Side-chain swaps in a nanobody against a cupin domain

The target is a cupin type-2 domain-containing protein from leotiomyceta: MSKSESIPRLLDSFTEKWSPRLVAAVNDHHVKVAKVDGEFIWHSHPNSDELFYLLAGKLTIELEGLDDVVMQVGDMFVVPKGVRHRPVAEEASIMMVEHESTINTGDETSSERTKQVEDARGQY

The starting binder is a nanobody, numbered sequentially along its chain, as is the target: DVQLVESGGGVVQPGGSLRLSCVASGYTGSFSFMGWYRQAPGKEREKVAHILYNGQKLYADSAKGRFTISRDESKNTVYLQMNSLRPEDTAAYYCRARIYGTDDDYWGQGTLVTVSS

The two are predicted to dock like this:
Amino acid sequence: MSKSESIPRLLDSFTEKWSPRLVAAVNDHHVKVAKVDGEFIWHSHPNSDELFYLLAGKLTIELEGLDDVVMQVGDMFVVPKGVRHRPVAEEASIMMVEHESTINTGDETSSERTKQVEDARGQY
Amino acid sequence: DVQLVESGGGVVQPGGSLRLSCVASGYTGSFSFMGWYRQAPGKEREKVAHILYNGQKLYADSAKGRFTISRDESKNTVYLQMNSLRPEDTAAYYCRARIYGTDDDYWGQGTLVTVSS
């Protein structure tokens, strides 16, 4: 039996949008995947950079005061901590790397869009 | 107290090149980004290029392929290499920096670039 995690198999195991799954931990950072579609909320992460890696679909990362980042499949981009941003997607699958304490809505402490990360390790 | 001082502006013919510099002083920590804006007479200030603290670079469409942003961290300096200049690039060019992890933005005084036809 393989001991590796399979991002394609994990992505095939769920349909929820904007609901990150924890795939791996590297030191104090988590590797997460999500299916995303439409616009998220504007937010920032005060304590972590956030790496986005586009696996499928279309993703634009809007940045406050900076030019949009239009990503192609296979691109990665790191949003620095404290920089406000909004992911905008068209049926996209993304991988994220960020500090284990990171909350998807970041500094938006009262948002209804806040999701608890589902630990998907070994569960797909 | 953070201060940004631009230099390198001037008059150049179409097709020419200029290199702008912006030196930051009064702060020894990191910036989330440093970058360049410009304002032509009668127009609103617009983004040109930014470099993030981790070295990632962002360009406005008008700058792509012609302008290159870079940074020398040992001198706390950001540069804008402008090639293939056009009359439409005539503007005052301003440096901007944001202190890492904050909303605290700082602006320089500007340096004038004139591309005469």

All structures and outcomes here are computed predictions, and none has been tested at the bench.

Mutant 1. If the swap I99P were made in the binder's CDR3, binding would probably be compromised. I99 has no lasting contact with the target, yet with proline there the binder cannot be placed reliably. Proline restricts the backbone, so it may distort the loop that presents the neighboring Y100 to target K81. The starting design stays.

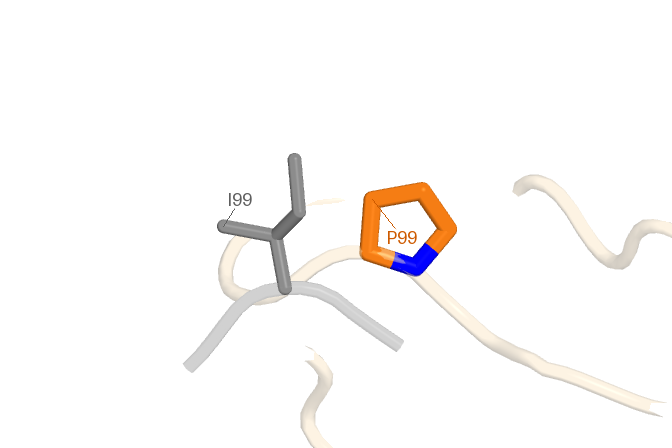
I99P, with no target residue near enough to draw; close-ups show the old side chain in gray, the new one in orange and target residues in blue. Here and below, any dashes link polar atoms that lie close in one sampled model; the text follows the consensus of the predictions, so the two can differ.

Mutant 2. The thing to know about K57T, in CDR2, is that it is predicted to leave the interaction with the target essentially alone. Neither lysine nor threonine makes a persistent contact, which suggests that the length and positive charge matter little here. The swap is not kept.

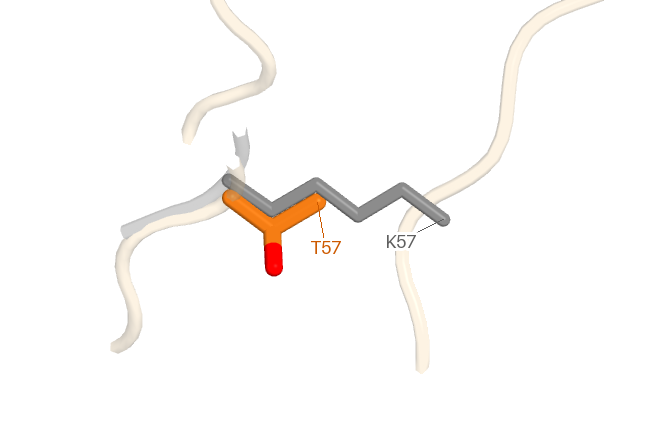
K57T, with no target residue near enough to draw.

Mutant 3. If we introduce F33G in CDR1 and R98H in CDR3, what we expect to see is much looser binding. Binder F33 rests against L66, a hydrophobic residue in a target loop, while R98 only grazes target E64. The mutant has no reliable binding mode. Stripping the ring away from L66 is a plausible cause, but the swaps are not tested separately, and both are dropped.

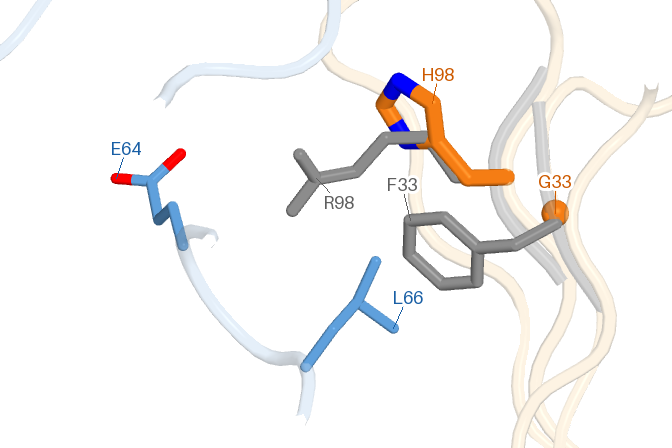
R98H and F33G, overlaid on the earlier design's pose, with target E64 and L66.

Mutant 4. L52S in CDR2 with Y100F in CDR3, compared with the best design so far, produces far looser predicted binding. Binder L52 lies against target F77 and P80, and Y100 against target K81; after the swaps, the complex is too uncertain to read. A small polar serine seems a poor match for those nonpolar surfaces, though the lost tyrosine hydroxyl could also matter. Neither swap is kept.

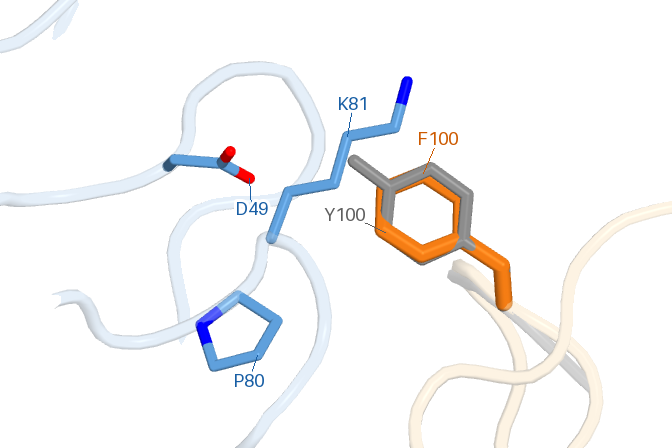
Y100F, overlaid on the earlier design's pose, with target D49, P80 and K81.

Mutant 5. If K57E in CDR2 and T102S in CDR3 were made, binding would probably be about the same. Neither position engages the target consistently, before or after. With even a charge reversal tolerated, binder position 57 appears to lie outside the working interface. The starting design remains the best so far.

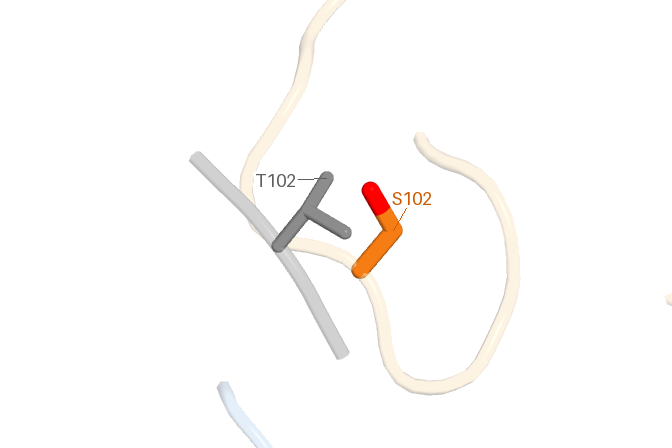
T102S, with no target residue near enough to draw.

Mutant 6. The thing to know about F33Y in CDR1 with G101Q in CDR3 is that the pair is predicted to strengthen the interaction. Y33 keeps an aromatic ring against target L66, and Q101 brushes target P46, K81 and G82, where glycine had no regular contact. Elsewhere, binder Y53 gains contact with K81, Y100 shifts from K81 to G82, and R96 loses its hydrogen bond to the backbone of target G65. CDR3 seems to settle differently, though this mutant alone cannot say which swap is responsible. Both are carried forward.

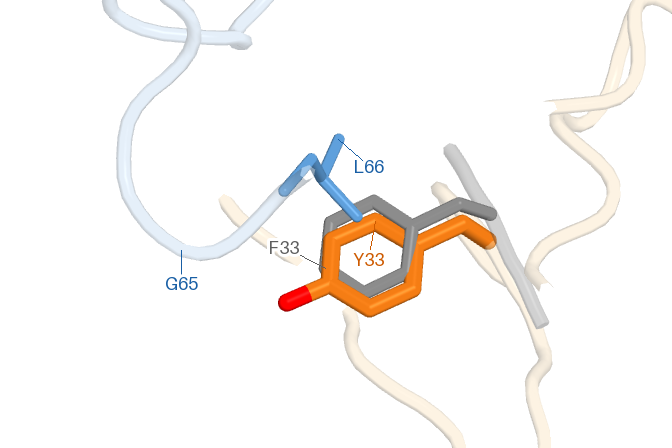
F33Y, with target G65 and L66.

Mutant 7. If we introduce Y53A and Y59F, both in CDR2, the expected result is much looser binding. Binder Y53 hydrogen-bonds to target D49 and leans on P80 and K81, whereas Y59 only skims target D67. No dependable complex emerges for the mutant. Alanine supplies neither ring nor hydroxyl, making Y53A the likelier culprit, though it is not isolated. Both swaps are discarded.

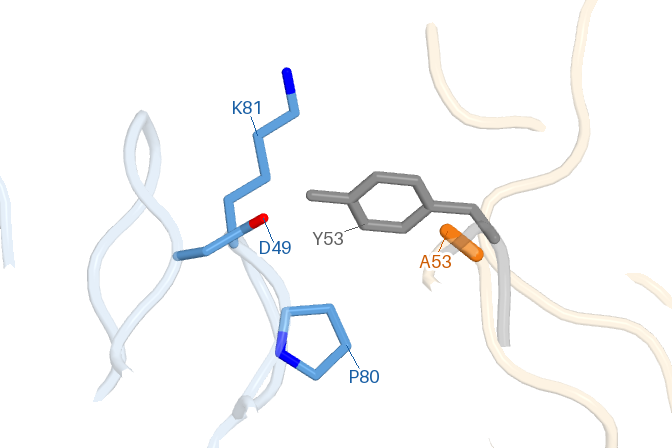
Y53A, overlaid on the earlier design's pose, with target D49, P80 and K81.

Mutant 8. Y33K in CDR1 with Y59M in CDR2, set against the best design so far, produces far looser predicted binding. Binder Y33 covers target L66 and Y59 lightly touches D67, but the mutant's position on the target is unresolved. A flexible, charged lysine is probably a poor partner for leucine, although the methionine may contribute. Neither is kept.

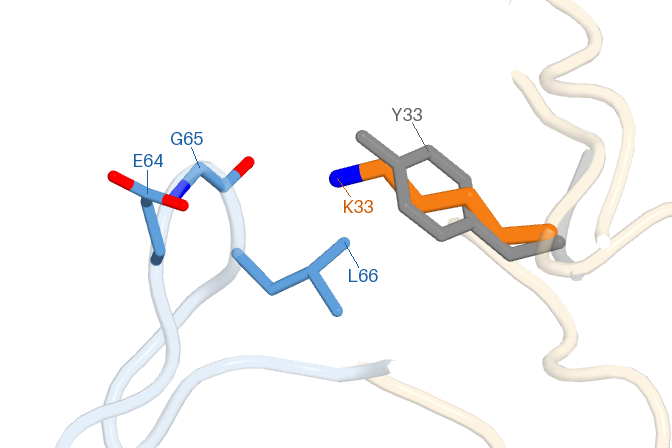
Y33K, overlaid on the earlier design's pose, with target E64, G65 and L66.

Mutant 9. If R98F were made in CDR3, binding would probably be improved. In this background, neither arginine nor phenylalanine holds a contact with the target. The change appears at binder Y100, which gains a hydrogen bond to the backbone of target P46 and regains contact with K81. The effect therefore looks indirect, perhaps because phenylalanine favors a loop shape that positions Y100 well. R98F joins the best design so far.

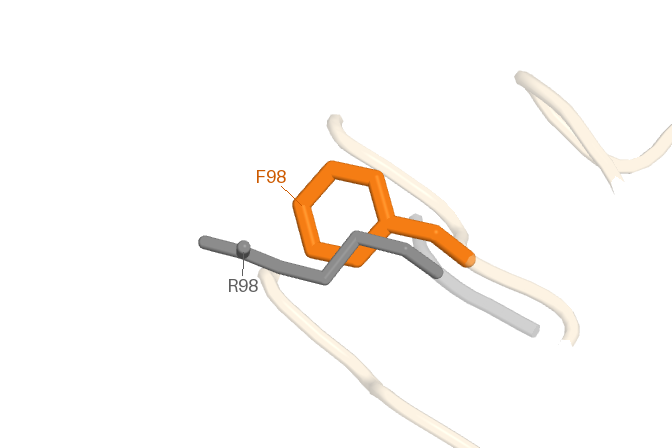
R98F, with no target residue near enough to draw.

Mutant 10. The thing to know about K57T, now made in the CDR2 of this updated binder, is that it should leave the interaction much as it is. Both side chains again lack a lasting target contact, in line with the earlier swaps at this position. K57 stays.

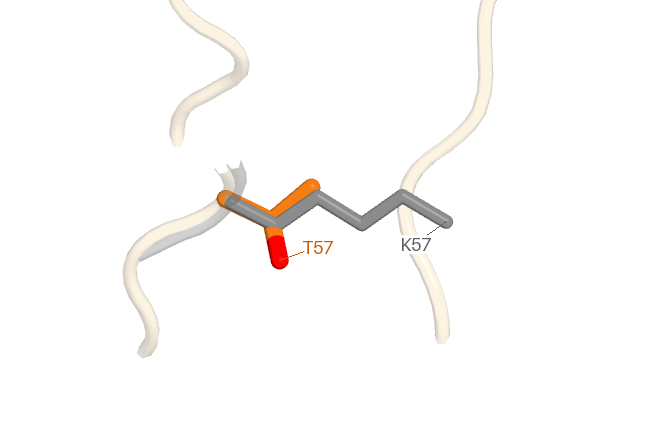
K57T, with no target residue close enough to be shown.

Mutant 11. If we introduce Y33F in CDR1 and I99G in CDR3, what we expect to see is much looser binding. Beforehand, binder Y33 sits against target L66 and I99 has no regular partner; afterward, the binder has no trustworthy placement. Glycine may make CDR3 too flexible, just as proline may have bent it out of shape, but the missing hydroxyl at position 33 could share the blame. Both swaps are dropped.

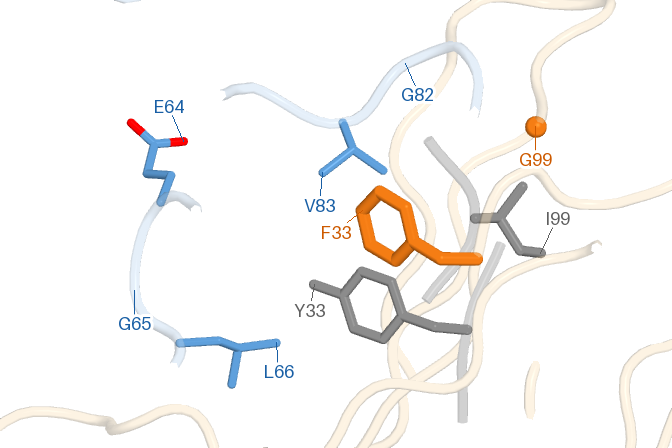
Y33F and I99G, with target E64, G65, L66, G82 and V83.

Mutant 12. Y33F alone, compared with the best design so far, produces looser predicted binding. Phenylalanine still meets target L66, but binder Y100 loses its hydrogen bond to the P46 backbone and its contact with K81. Since only a hydroxyl is removed, that group may help hold CDR3 in place, though the contacts do not show how. The loss is smaller than in mutant 11, suggesting that I99G adds harm of its own. Y33 stays.

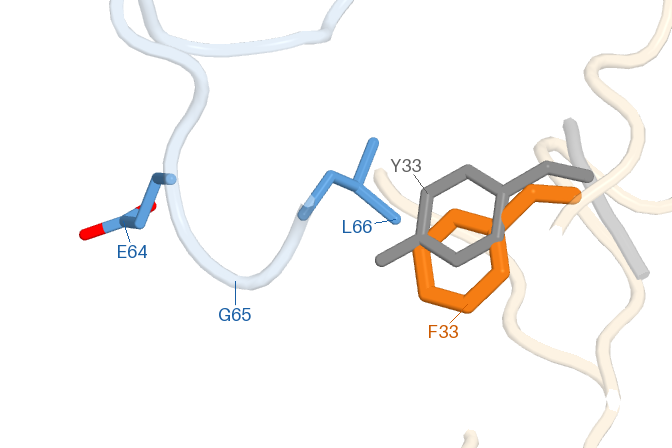
Y33F, with target E64, G65 and L66.

Mutant 13. If N54T in CDR2 and D105S in CDR3 were made, binding would probably be improved. Binder N54 only grazes target V78, whereas T54 nestles against both V78 and P80, nonpolar residues that may suit its methyl group. Position 105 has no persistent contact either way. Meanwhile, the binder's framework K47 gains a hydrogen bond to the backbone of target L66, and L58 loses touch with target F77. The contacts point toward N54T, but an effect of removing the charge at 105 cannot be excluded. Both are carried forward.

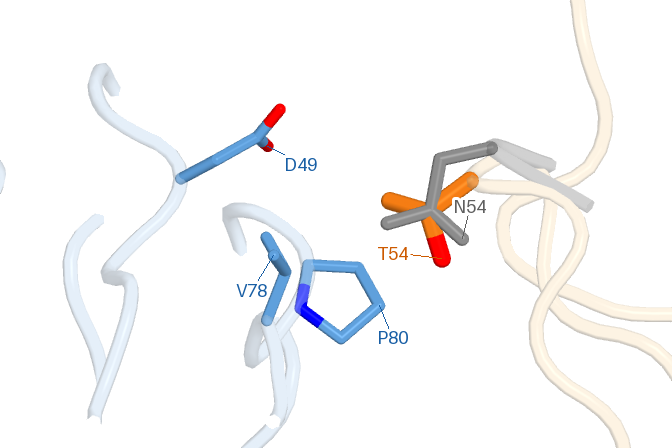
N54T, with target D49, V78 and P80.

Mutant 14. The thing to know about Y33R in CDR1 with Y59N in CDR2 is that the pair is predicted to weaken the interaction greatly. Binder Y33 lies against target L66 and Y59 just reaches D67, while the mutant yields no convincing arrangement. As with lysine, a charge beside L66 may be unwelcome, but both of those mutants also replace Y59, so the cause remains open. Neither swap is kept.

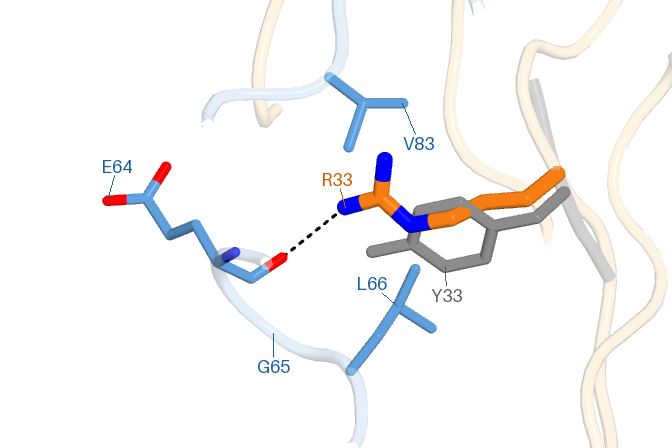
Y33R, with target E64, G65, L66 and V83.

Mutant 15. If we introduce Y53K and L58G, both in CDR2, the expected result is far looser binding. Binder Y53 hydrogen-bonds to target D49 and fits against D49, P80 and K81, and L58 contacts target L66. The mutant cannot be positioned with any certainty. Lysine could in principle pair with D49, but it lacks the flat ring and brings a like charge near K81, while glycine removes nonpolar cover from L66. Either could explain the loss, and both are dropped.

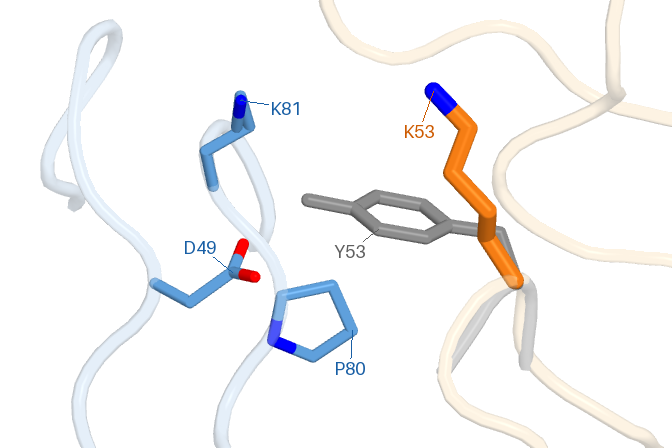
Y53K, overlaid on the earlier design's pose, with target D49, P80 and K81.

Mutant 16. Y33L in CDR1, compared with the best design so far, produces looser predicted binding. Leucine preserves the contact with target L66, but binder Y100 no longer rests against target P46. As with phenylalanine, the local contact survives while CDR3 loses some of its hold, so hydrophobicity alone seems insufficient at position 33. Tyrosine is retained.

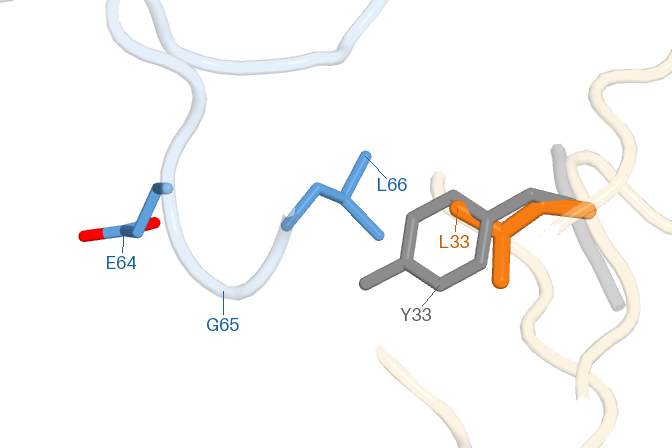
Y33L, with target E64, G65 and L66.

Mutant 17. If Y53T and Q56L were made in CDR2, binding would probably be severely compromised. Binder Y53 spans target D49, P80 and K81, while Q56 lies along the target strand at F77 and V78 and hydrogen-bonds to the V78 backbone. The mutant has no well-defined binding mode. Threonine is probably too short to stand in for tyrosine, and a leucine side chain cannot hydrogen-bond, but their shares of the loss are unknown. Neither is kept.

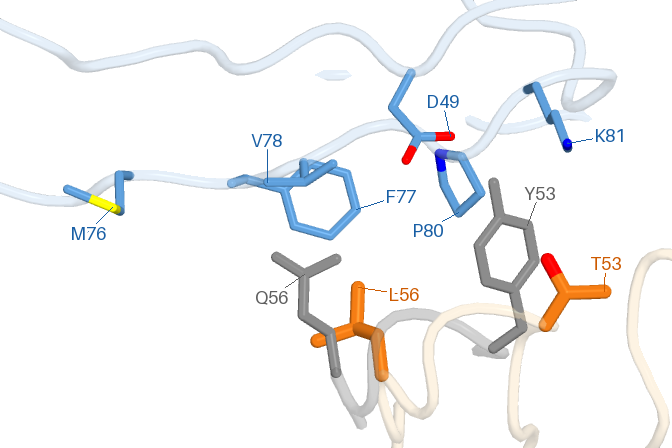
Q56L and Y53T, with target D49, M76, F77, V78, P80 and K81.

The best design overall is mutant 13, which carries F33Y, N54T, R98F, G101Q and D105S. It is predicted to bind far better than the starting nanobody, with a confidently modelled interface: DVQLVESGGGVVQPGGSLRLSCVASGYTGSFSYMGWYRQAPGKEREKVAHILYTGQKLYADSAKGRFTISRDESKNTVYLQMNSLRPEDTAAYYCRAFIYQTDDSYWGQGTLVTVSS

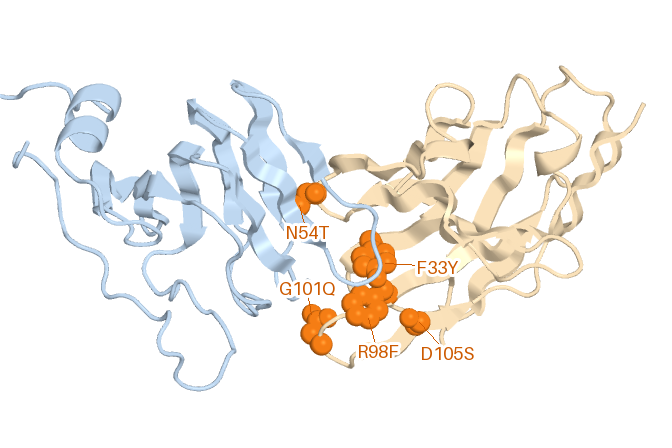
The whole final complex, with the target in pale blue, the binder in pale orange and the side chains that differ from the start as orange spheres.

The predictions favor a binder that surrounds target L66 with aromatic and aliphatic groups, supplied here by binder Y33, H50, L58 and K47, the last also hydrogen-bonding to the L66 backbone. At position 33, tyrosine does better than phenylalanine or leucine. Along target F77, V78 and P80, the favored design has a nonpolar L52, a compact T54 and a Q56 that can hydrogen-bond to the strand's backbone. Side chains combining a ring with a hydroxyl appear to suit the neighboring target loops, where binder Y53 engages D49, P80 and K81, and Y100 engages P46, K81 and G82.

The predictions also favor phenylalanine over arginine at binder position 98, apparently through its effect on Y100, while position 57 tolerates lysine, threonine or glutamate. They argue against proline or glycine at 99. With the caution that the evidence comes from paired swaps, they also argue against glycine or a positive charge at 33, replacing Y53, shrinking L52 or L58, and giving up the hydrogen-bonding side chain at 56.